The target is a non-specific lipid-transfer protein from Alphaproteobacteria.

Target sequence: MSLTELTETVRGKVANSSISSIIKFDLGETGVIRIDGSQKPPAVDNEDGDADCTIKVSLDDFRDIMDGSQNAQMAFMMGKLKVEGDMGAAMQLAGAL

The starting binder is an antibody Fv, with a heavy chain (HC) and a light chain (LC), each numbered sequentially from its first residue: VH: QVQLQQSGPEVVKPGASVKMSCKASGYTFTDLFLHWVRQKPGQGLDWIGYIVAGDDETDYDEKFKGKATLTSDTSTSTAYMELSSLRSEDTAVYYCARSSDSFLLPLVLAYWGQGTLVTVSS VL: DIVMTQSPDSLAVSLGERVTMNCKSSQSVLDEDSGLDRLAWYQQKPGQSPKLLIYWNSLRASGVPDRFSGSGSGTDFTLTISSVQAEDVAVYYCQQFYSGVTFGGGTKLEIK

Predicted complex (target, then binder):
Amino acid sequence: MSLTELTETVRGKVANSSISSIIKFDLGETGVIRIDGSQKPPAVDNEDGDADCTIKVSLDDFRDIMDGSQNAQMAFMMGKLKVEGDMGAAMQLAGAL
Amino acid sequence: QVQLQQSGPEVVKPGASVKMSCKASGYTFTDLFLHWVRQKPGQGLDWIGYIVAGDDETDYDEKFKGKATLTSDTSTSTAYMELSSLRSEDTAVYYCARSSDSFLLPLVLAYWGQGTLVTVSS
Amino acid sequence: DIVMTQSPDSLAVSLGERVTMNCKSSQSVLDEDSGLDRLAWYQQKPGQSPKLLIYWNSLRASGVPDRFSGSGSGTDFTLTISSVQAEDVAVYYCQQFYSGVTFGGGTKLEIK
Repeated sequence: MSLTELTETVRGKVANSSISSIIKFDLGETGVIRIDGSQKPPAVDNEDGDADCTIKVSLDDFRDIMDGSQNAQMAFMMGKLKVEGDMGAAMQLAGAL
Repeated sequence: QVQLQQSGPEVVKPGASVKMSCKASGYTFTDLFLHWVRQKPGQGLDWIGYIVAGDDETDYDEKFKGKATLTSDTSTSTAYMELSSLRSEDTAVYYCARSSDSFLLPLVLAYWGQGTLVTVSS
Repeated sequence: DIVMTQSPDSLAVSLGERVTMNCKSSQSVLDEDSGLDRLAWYQQKPGQSPKLLIYWNSLRASGVPDRFSGSGSGTDFTLTISSVQAEDVAVYYCQQFYSGVTFGGGTKLEIK
């Protein structure tokens, strides 16, 4: 699954969410997926910028979490997801993913 | 709504084993961690371990290894804990508790069952 | 591995008073990436199961009244009840989730 495909998957998953913060997935050299919750539905793009919270994860791990082949809570336990910044903003993603 | 319904109280003799259940509803049973916690009469909380039902991953506090065995049955959304070689000091209420819905909180016990009292008495 | 120590063991206060209770970890429970401590607080009312109050040291769980707040950092943590109410009679437990799960011994709150 490419960055473009993952971005569209994220857009679909957050479309009906109550996210109000700006949250960024940092996929390293692959790029970013940025969710802007100041808009309804949240705007999703690949432009790097300021965020209330950044979640660092590899492209491969993010793909496996998003397609359900890797348990998200276990992935966090294993250190595959790292949250920088406002944890409250990160918590807004809980039900969306 | 999330519910964890635990099996009824048990009275057993020293040396026996007991197997108790925790039936989950209101969420996808295989997505989240189910924890077990012991509370002896008048005392605090002792974490026993967790099971992740989807892949049967388990982890135990060291003092419960060999004592507690965690299993699950995904077809009935039920988790089980078996305690072996019971002694009088194992008399306690045993809780199951589910992790938070957040992927950030596998080790935070957001929803608790009502507890199962196990009494070990000669 | 990580020992959680709570103080005092018990306290009694009048309705409406501000209450603080302390929790100390034997080592840091700081999540360096987020800058928040991997600490939770639970309330157990008489005859009831524990109830989650606070996670990530300072974030209230859904439905928890504003009078409950968590603070502190590193190894020293505090639960505060800004104006104690009759229904707050309970034992309060802190819990680390940095390395496995460990609970503190609890602080019993009573109304005098």

Every structure and every change in binding described here is computed; none of it has been measured in a laboratory.

The first candidate carries three mutations: HC P106V, LC D33S and LC S34A. In the parent, HC Pro106, in CDR-H3, lies against the target's Gln73, Phe76 and Met77. LC Asp33 and LC Ser34 are neighbours in CDR-L1. Asp33 rests on the target's Lys82 but also sits close to Glu84, which has the same charge, while Ser34 makes a backbone-to-backbone hydrogen bond with Val83. The modelled interface comes out level with the parent, which is kept. HC Val106 now reaches only Gln73, though HC Phe103 picks up Gln73 and Phe76. LC Ser33 swaps its old contacts for a side-chain hydrogen bond to the backbone of Val83, and LC Ala34 keeps its backbone bond. Probably these small losses and gains roughly cancel.

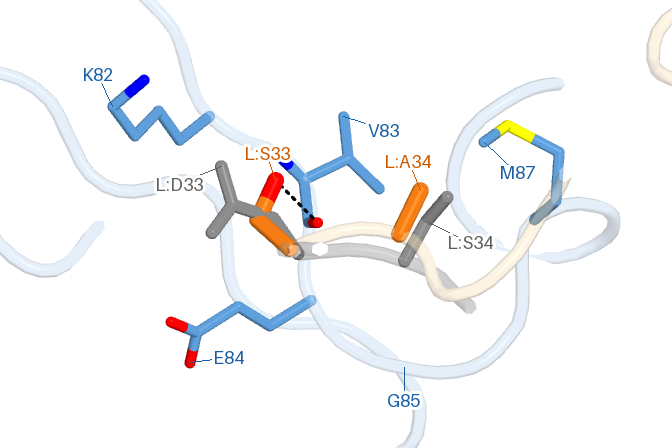
LC D33S and LC S34A beside the target's Lys82, Val83, Glu84, Gly85 and Met87, with the old side chains in gray, the new ones in orange and the target in blue. The close-ups each come from a single predicted structure, whose polar contacts are dashed; the text follows the consensus of the predictions, so the two can differ.

The next candidate has one mutation, HC P106E, at the same CDR-H3 position. It replaces a compact, uncharged residue that touches the target's Gln73, Phe76 and Met77 with a longer, negatively charged one. This is predicted to bind far worse, so the parent stands. HC Glu106 still lies against Gln73 and Met77 but loses Phe76. HC Phe103 again gains contacts with Gln73 and Phe76, and that does not rescue the design. The likely reason is charge: a carboxylate gives up favorable contact with water when it is pressed against residues like methionine, and nothing here pays it back.

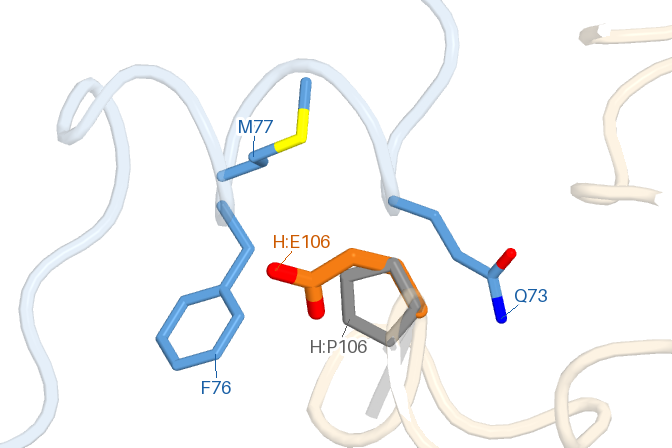
HC P106E beside the target's Gln73, Phe76 and Met77.

HC F33D moves to CDR-H1. In the parent, HC Phe33 spreads its ring over the target's Gln73, Met74 and Met77, all on a helix. The candidate underperforms the parent in silico, and the parent is retained. HC Asp33 keeps only a faint contact with Gln73, and the damage extends to the neighbours: HC Tyr50 lets go of Met77 and HC Glu57 of Met74. A short, charged side chain probably cannot replace a large aromatic one over two methionines.

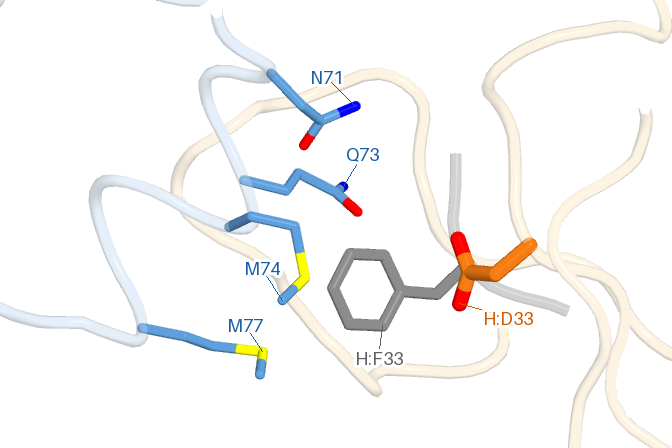
HC F33D beside the target's Asn71, Gln73, Met74 and Met77.

HC V52L is a subtle mutation in CDR-H2, adding a single carbon to an aliphatic side chain. HC Val52 comes only lightly into contact with the target's Asn71 and Met74. With leucine in its place, the modelled interface improves, and this candidate becomes the new parent. HC Leu52 now sits firmly against both Asn71 and Met74, while LC Trp56 loses its contact with Phe76. The extra length likely lets a greasy side chain fill space that valine leaves open.

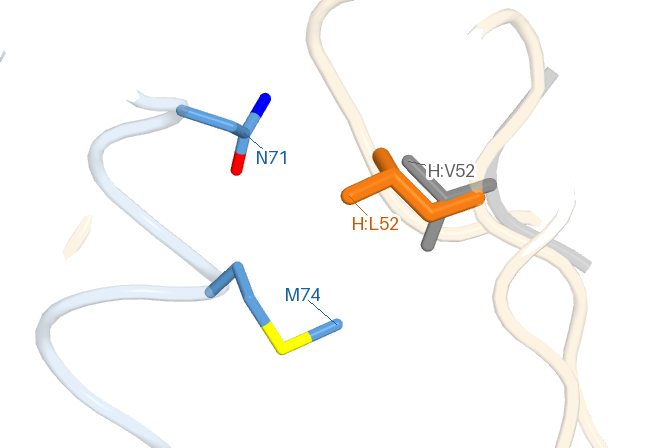
HC V52L beside the target's Asn71 and Met74.

LC L59F exchanges an aliphatic side chain for an aromatic one in CDR-L2. In the parent, LC Leu59 grazes the target's Met87, Gly88 and Met91. The predicted binding is essentially unchanged, and the parent remains. LC Phe59 settles more closely against Met87 and Gly88, so the added contact is real in the model but seems to be worth little by itself.

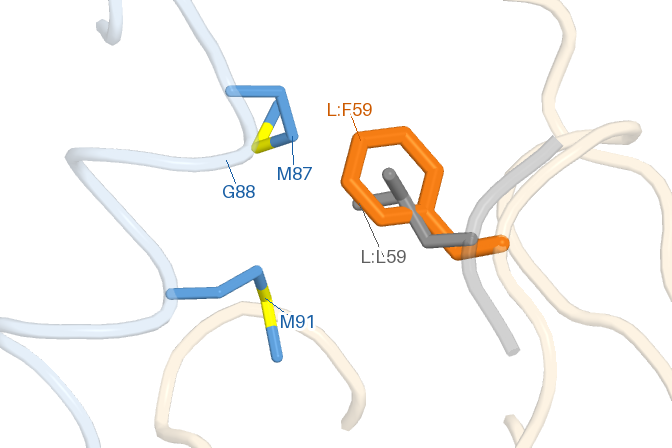
LC L59F beside the target's Met87, Gly88 and Met91.

Three mutations come together in the next candidate: HC F33E, HC S102L and LC D33H. HC Phe33 covers the target's Gln73, Met74 and Met77 and makes a backbone hydrogen bond to Gln73. HC Ser102, in CDR-H3, also bonds to Gln73 through its backbone and touches Met91. LC Asp33 lies on Lys82, near the like-charged Glu84. The combination is expected to hurt badly, and the parent is kept. The model cannot place the altered residues reliably, so there are no new contacts to interpret. An acid at HC 33 could plausibly be part of the problem, as with aspartate there, but the three effects cannot be separated.

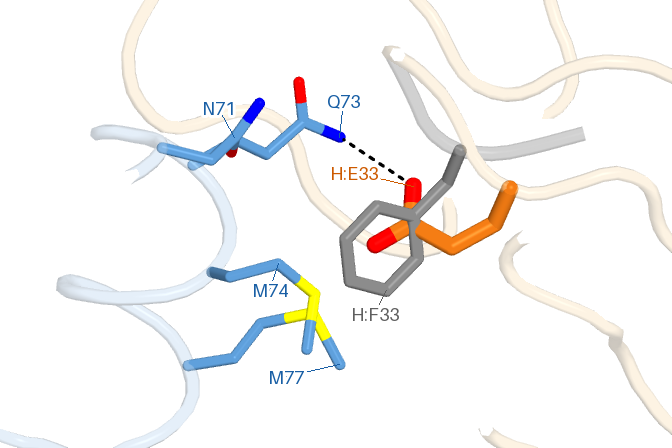
HC F33E beside the target's Asn71, Gln73, Met74 and Met77.

HC D55E lengthens an acidic side chain in CDR-H2 without changing its charge. HC Asp55 has only a slight contact with the target's Asn71. The candidate is predicted to bind about as well as the parent, which stays in place. HC Glu55 touches Asn71 just as lightly. Elsewhere, HC Phe103 trades Ala94 for Leu97, and LC Trp56 recovers Phe76. This position is probably too far out on the edge for one extra carbon to matter.

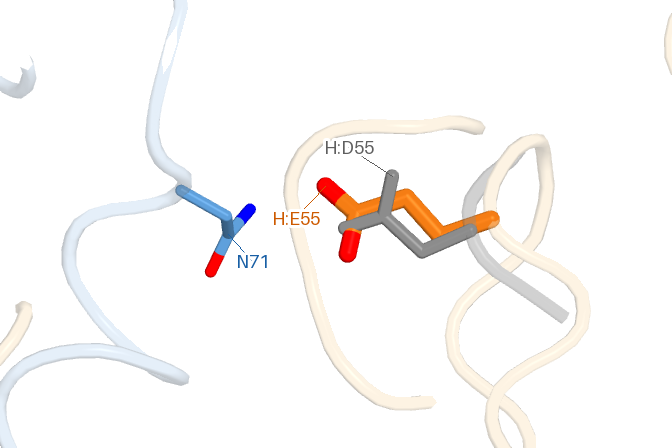
HC D55E beside the target's Asn71.

LC W56Y swaps one aromatic residue for a smaller one in CDR-L2. In the parent, LC Trp56 leans on the target's Met87. In silico, the two designs are on a par, and the parent is carried on. LC Tyr56 makes the same contact with Met87, which suggests that an aromatic ring is enough here and that tryptophan's extra size adds little.

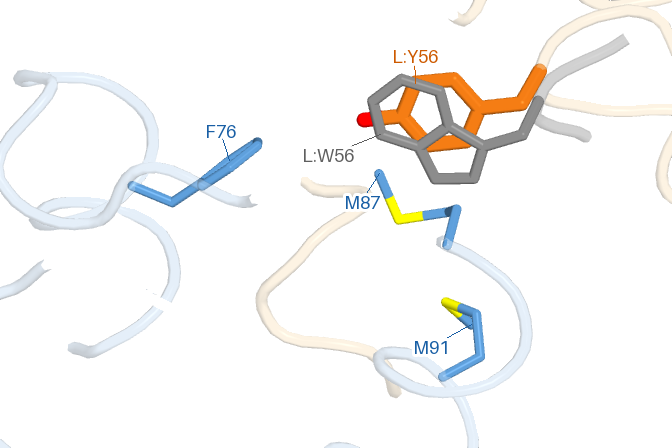
LC W56Y beside the target's Phe76, Met87 and Met91.

LC L36A trims a side chain in CDR-L1. LC Leu36 sits against the target's Met87, the same methionine that LC Trp56 uses. The shorter residue is predicted to bind better, and the candidate becomes the parent. LC Ala36 still reaches Met87, LC Ser34 gains a contact with Val83, and LC Trp56 regains Phe76. One plausible reading is that a smaller side chain leaves its neighbours more room to settle.

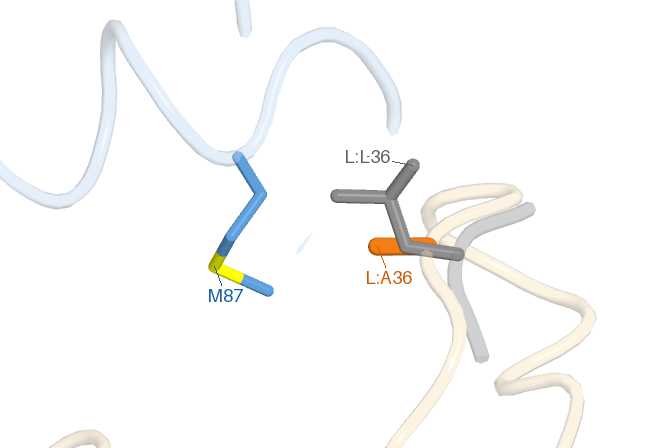
LC L36A beside the target's Met87.

HC L32Y puts a larger, partly polar aromatic residue in CDR-H1, where HC Leu32 rests on the target's Gln73. The modelled interface neither gains nor loses appreciably, so the parent holds. HC Tyr32 still covers Gln73, and LC Leu59 gains Met87, but the backbone hydrogen bond from HC Phe33 to Gln73 disappears. Those changes may simply offset each other.

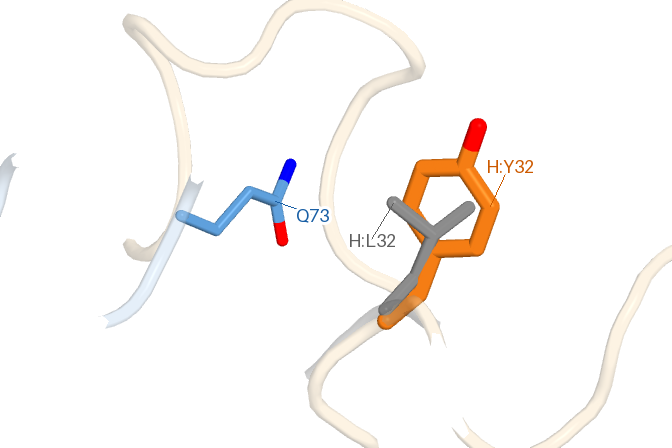
HC L32Y beside the target's Gln73.

Another triple follows: HC S100P, HC P106D and LC D33N. HC Ser100, in CDR-H3, makes a backbone hydrogen bond to the target's Gln73. HC Pro106 touches Gln73, Phe76 and Met77, and LC Asp33 sits near the like-charged Glu84. The candidate falls far behind the parent in predicted binding, and the parent is unchanged. HC Pro100 keeps its backbone bond. LC Asn33 rests on Lys82 and bonds to Val83, backbone to backbone. HC Asp106, however, retains only Met77, and contacts from HC Phe33, HC Tyr50 and HC Leu52 are lost. The acid at HC 106 is a reasonable suspect, given the result with glutamate, but this candidate does not isolate it.

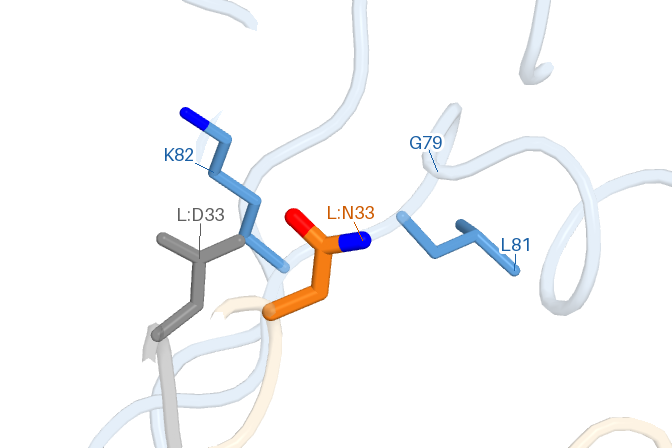
LC D33N beside the target's Gly79, Leu81 and Lys82.

LC Y55Q replaces an aromatic framework residue with a smaller polar one. LC Tyr55 lies against the target's Met91. The mutation is predicted to make no real difference, and the parent stays. LC Gln55 only brushes Met91, but LC Leu59 moves into contact with the same methionine, which may make up for the loss.

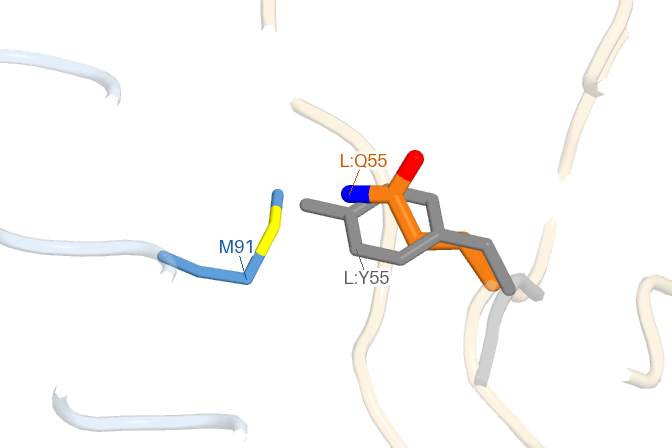
LC Y55Q beside the target's Met91.

HC L104K places a long, positively charged side chain in CDR-H3. HC Leu104 nestles among the target's Phe76, Ala90 and Met91, all nonpolar. The modelled interface deteriorates sharply, and the parent is kept. Yet the contact list grows: HC Lys104 touches Phe76, Val83, Met87, Ala90 and Met91, and its side chain hydrogen-bonds to the backbone of Ala90. More contacts evidently do not mean better predicted binding. The probable cost is moving a charge out of water and into greasy surroundings, which one hydrogen bond does not cover.

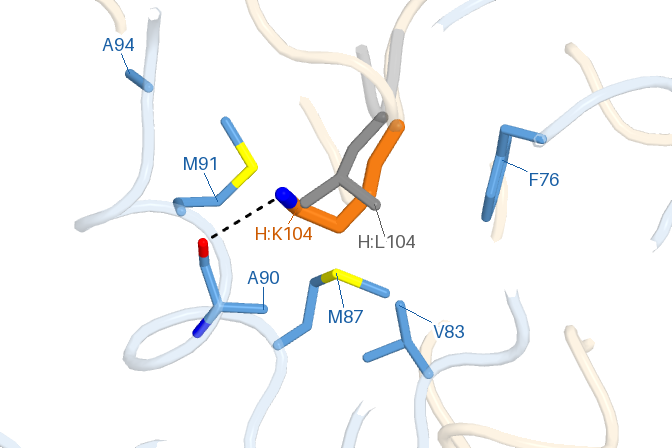
HC L104K beside the target's Phe76, Val83, Met87, Ala90, Met91 and Ala94.

The next candidate combines HC Y50L, HC L52N and HC L105V. HC Tyr50, in CDR-H2, touches the target's Met77. HC Leu52 covers Asn71 and Met74, and HC Leu105, in CDR-H3, touches Met91. Together the three are expected to hurt a great deal, so the parent survives. HC Leu50 has no lasting contact with the target, HC Asn52 keeps Met74 but not Asn71, and HC Val105 touches Gln73 and Met91 only weakly. HC Glu57 also loses Met74. The set as a whole gives up nonpolar contact, which probably explains the drop, though not how it divides among the three.

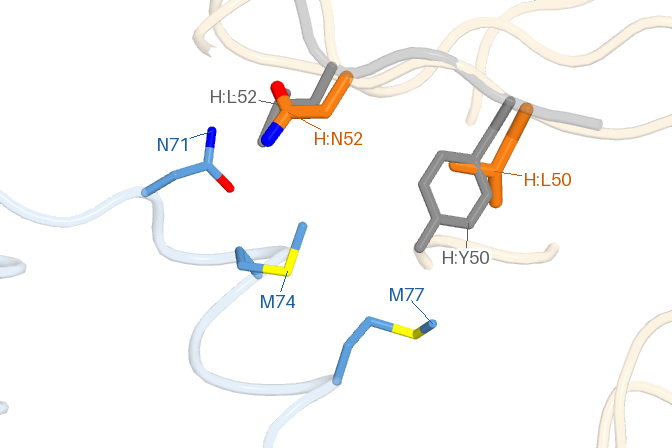
HC Y50L and HC L52N beside the target's Asn71, Met74 and Met77.

HC F33Q, HC F103I and LC A36W come as another set. HC Phe33 covers the target's Gln73, Met74 and Met77. HC Phe103, in CDR-H3, reaches Ala72, Leu81 and Ala94, and LC Ala36 touches Met87. The candidate is predicted to bind far worse, and the parent remains. HC Gln33 has only loose contact with its three old partners, and HC Ile103 holds on to Ala72 alone. LC Trp36 does gain ground, touching Asp86 and Met87 and hydrogen-bonding to the backbone of Gly85. Losing two aromatic rings from the heavy chain likely outweighs that, though the mutations were not tested apart.

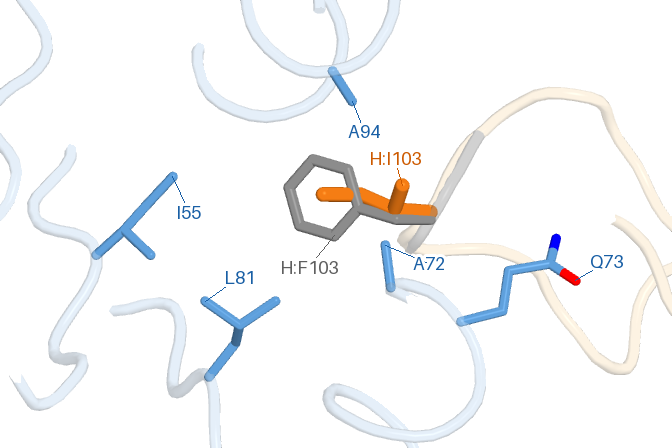
HC F103I beside the target's Ile55, Ala72, Gln73, Leu81 and Ala94.

HC S100G, HC F103W and LC L59F are introduced together. HC Ser100 holds the target's Gln73 through its backbone, HC Phe103 touches Ala72, Leu81 and Ala94, and LC Leu59 touches Gly88. This candidate outperforms the parent in silico and takes its place. HC Gly100 keeps the backbone bond. HC Trp103 now reaches Ile55, Ala72, Phe76, Leu81, Val83 and Ala94, and LC Phe59 covers Met87, Gly88 and Met91. HC Ser102 and HC Leu105 both lose Met91. The broad new contact of tryptophan is a likely contributor, since LC L59F made no clear difference alone in an earlier parent, but the gain belongs to the set.

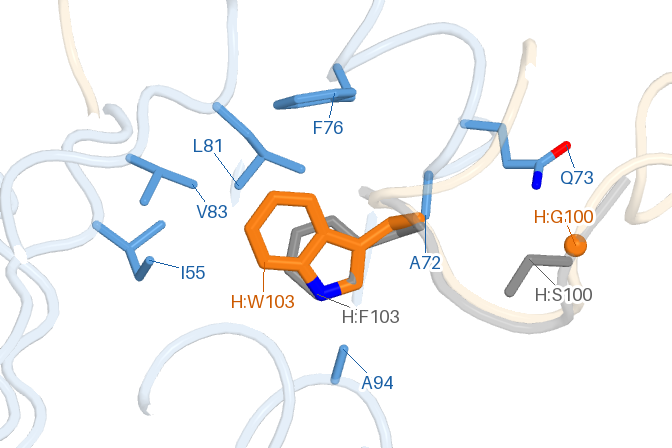
HC S100G and HC F103W beside the target's Ile55, Ala72, Gln73, Phe76, Leu81, Val83 and Ala94.

HC L32Y is tried again, now in this new parent, where HC Leu32 again rests on the target's Gln73. The predicted binding stays about where it was, and the parent is not replaced. HC Tyr32 touches Gln73 only lightly, and the backbone bond from HC Phe33 to Gln73 is lost once more. Why those losses cost so little is not clear from the contacts.

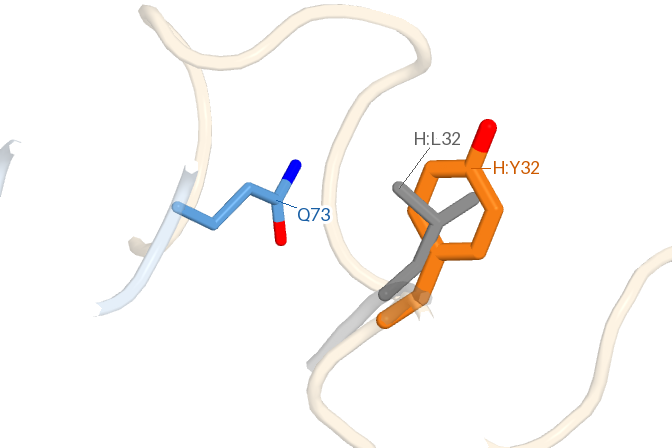
HC L32Y beside the target's Gln73.

The best design overall is therefore the one that brought in HC S100G, HC F103W and LC L59F on top of HC V52L and LC L36A, and it is predicted to bind far better than the starting antibody: VH: QVQLQQSGPEVVKPGASVKMSCKASGYTFTDLFLHWVRQKPGQGLDWIGYILAGDDETDYDEKFKGKATLTSDTSTSTAYMELSSLRSEDTAVYYCARSGDSWLLPLVLAYWGQGTLVTVSS VL: DIVMTQSPDSLAVSLGERVTMNCKSSQSVLDEDSGADRLAWYQQKPGQSPKLLIYWNSFRASGVPDRFSGSGSGTDFTLTISSVQAEDVAVYYCQQFYSGVTFGGGTKLEIK

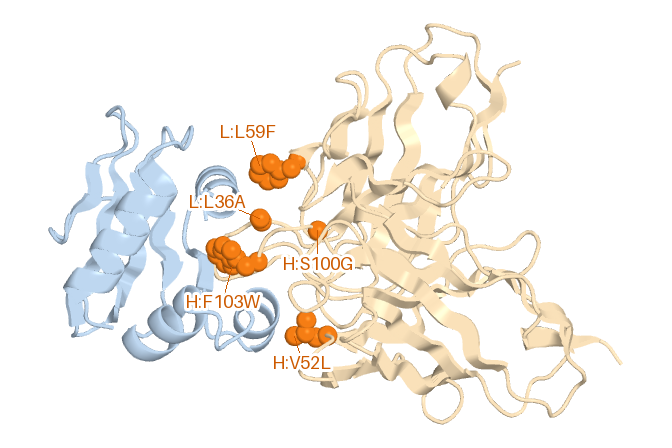
The whole final complex, with the target in pale blue, the binder in pale orange and the side chains that differ from the start as orange spheres.

What the predictions favor on this target is a nonpolar binder surface. The target offers a greasy patch built from Ala72, Met74, Phe76, Met77, Leu81, Met87, Ala90, Met91 and Ala94, with Gln73 as the main polar anchor.

The heavy chain carries most of the interface. HC 33 favors a large aromatic residue: aspartate alone was worse, and glutamate and glutamine appeared only in sets that did badly. HC 104 wants an uncharged aliphatic side chain, as lysine there was costly despite its extra contacts. HC 106 should stay compact and uncharged. Proline serves well, valine was tolerated in a neutral set, and glutamate was strongly unfavorable. HC 52 favors leucine over valine. HC 103 appears to reward a broad aromatic residue, with tryptophan the best guess, though it was never tested alone. The backbone hydrogen bonds to Gln73 from the CDR-H3 loop are worth preserving.

The light chain plays a supporting role around Met87 and Met91. At LC 36, alanine is favored over leucine. LC 56 accepts either tryptophan or tyrosine, and LC 55 and LC 59 are also forgiving, as are HC 32 and HC 55 on the heavy chain.

Above all, the predictions advise against putting charge into the greasy center, and against judging a mutation by how many contacts it adds.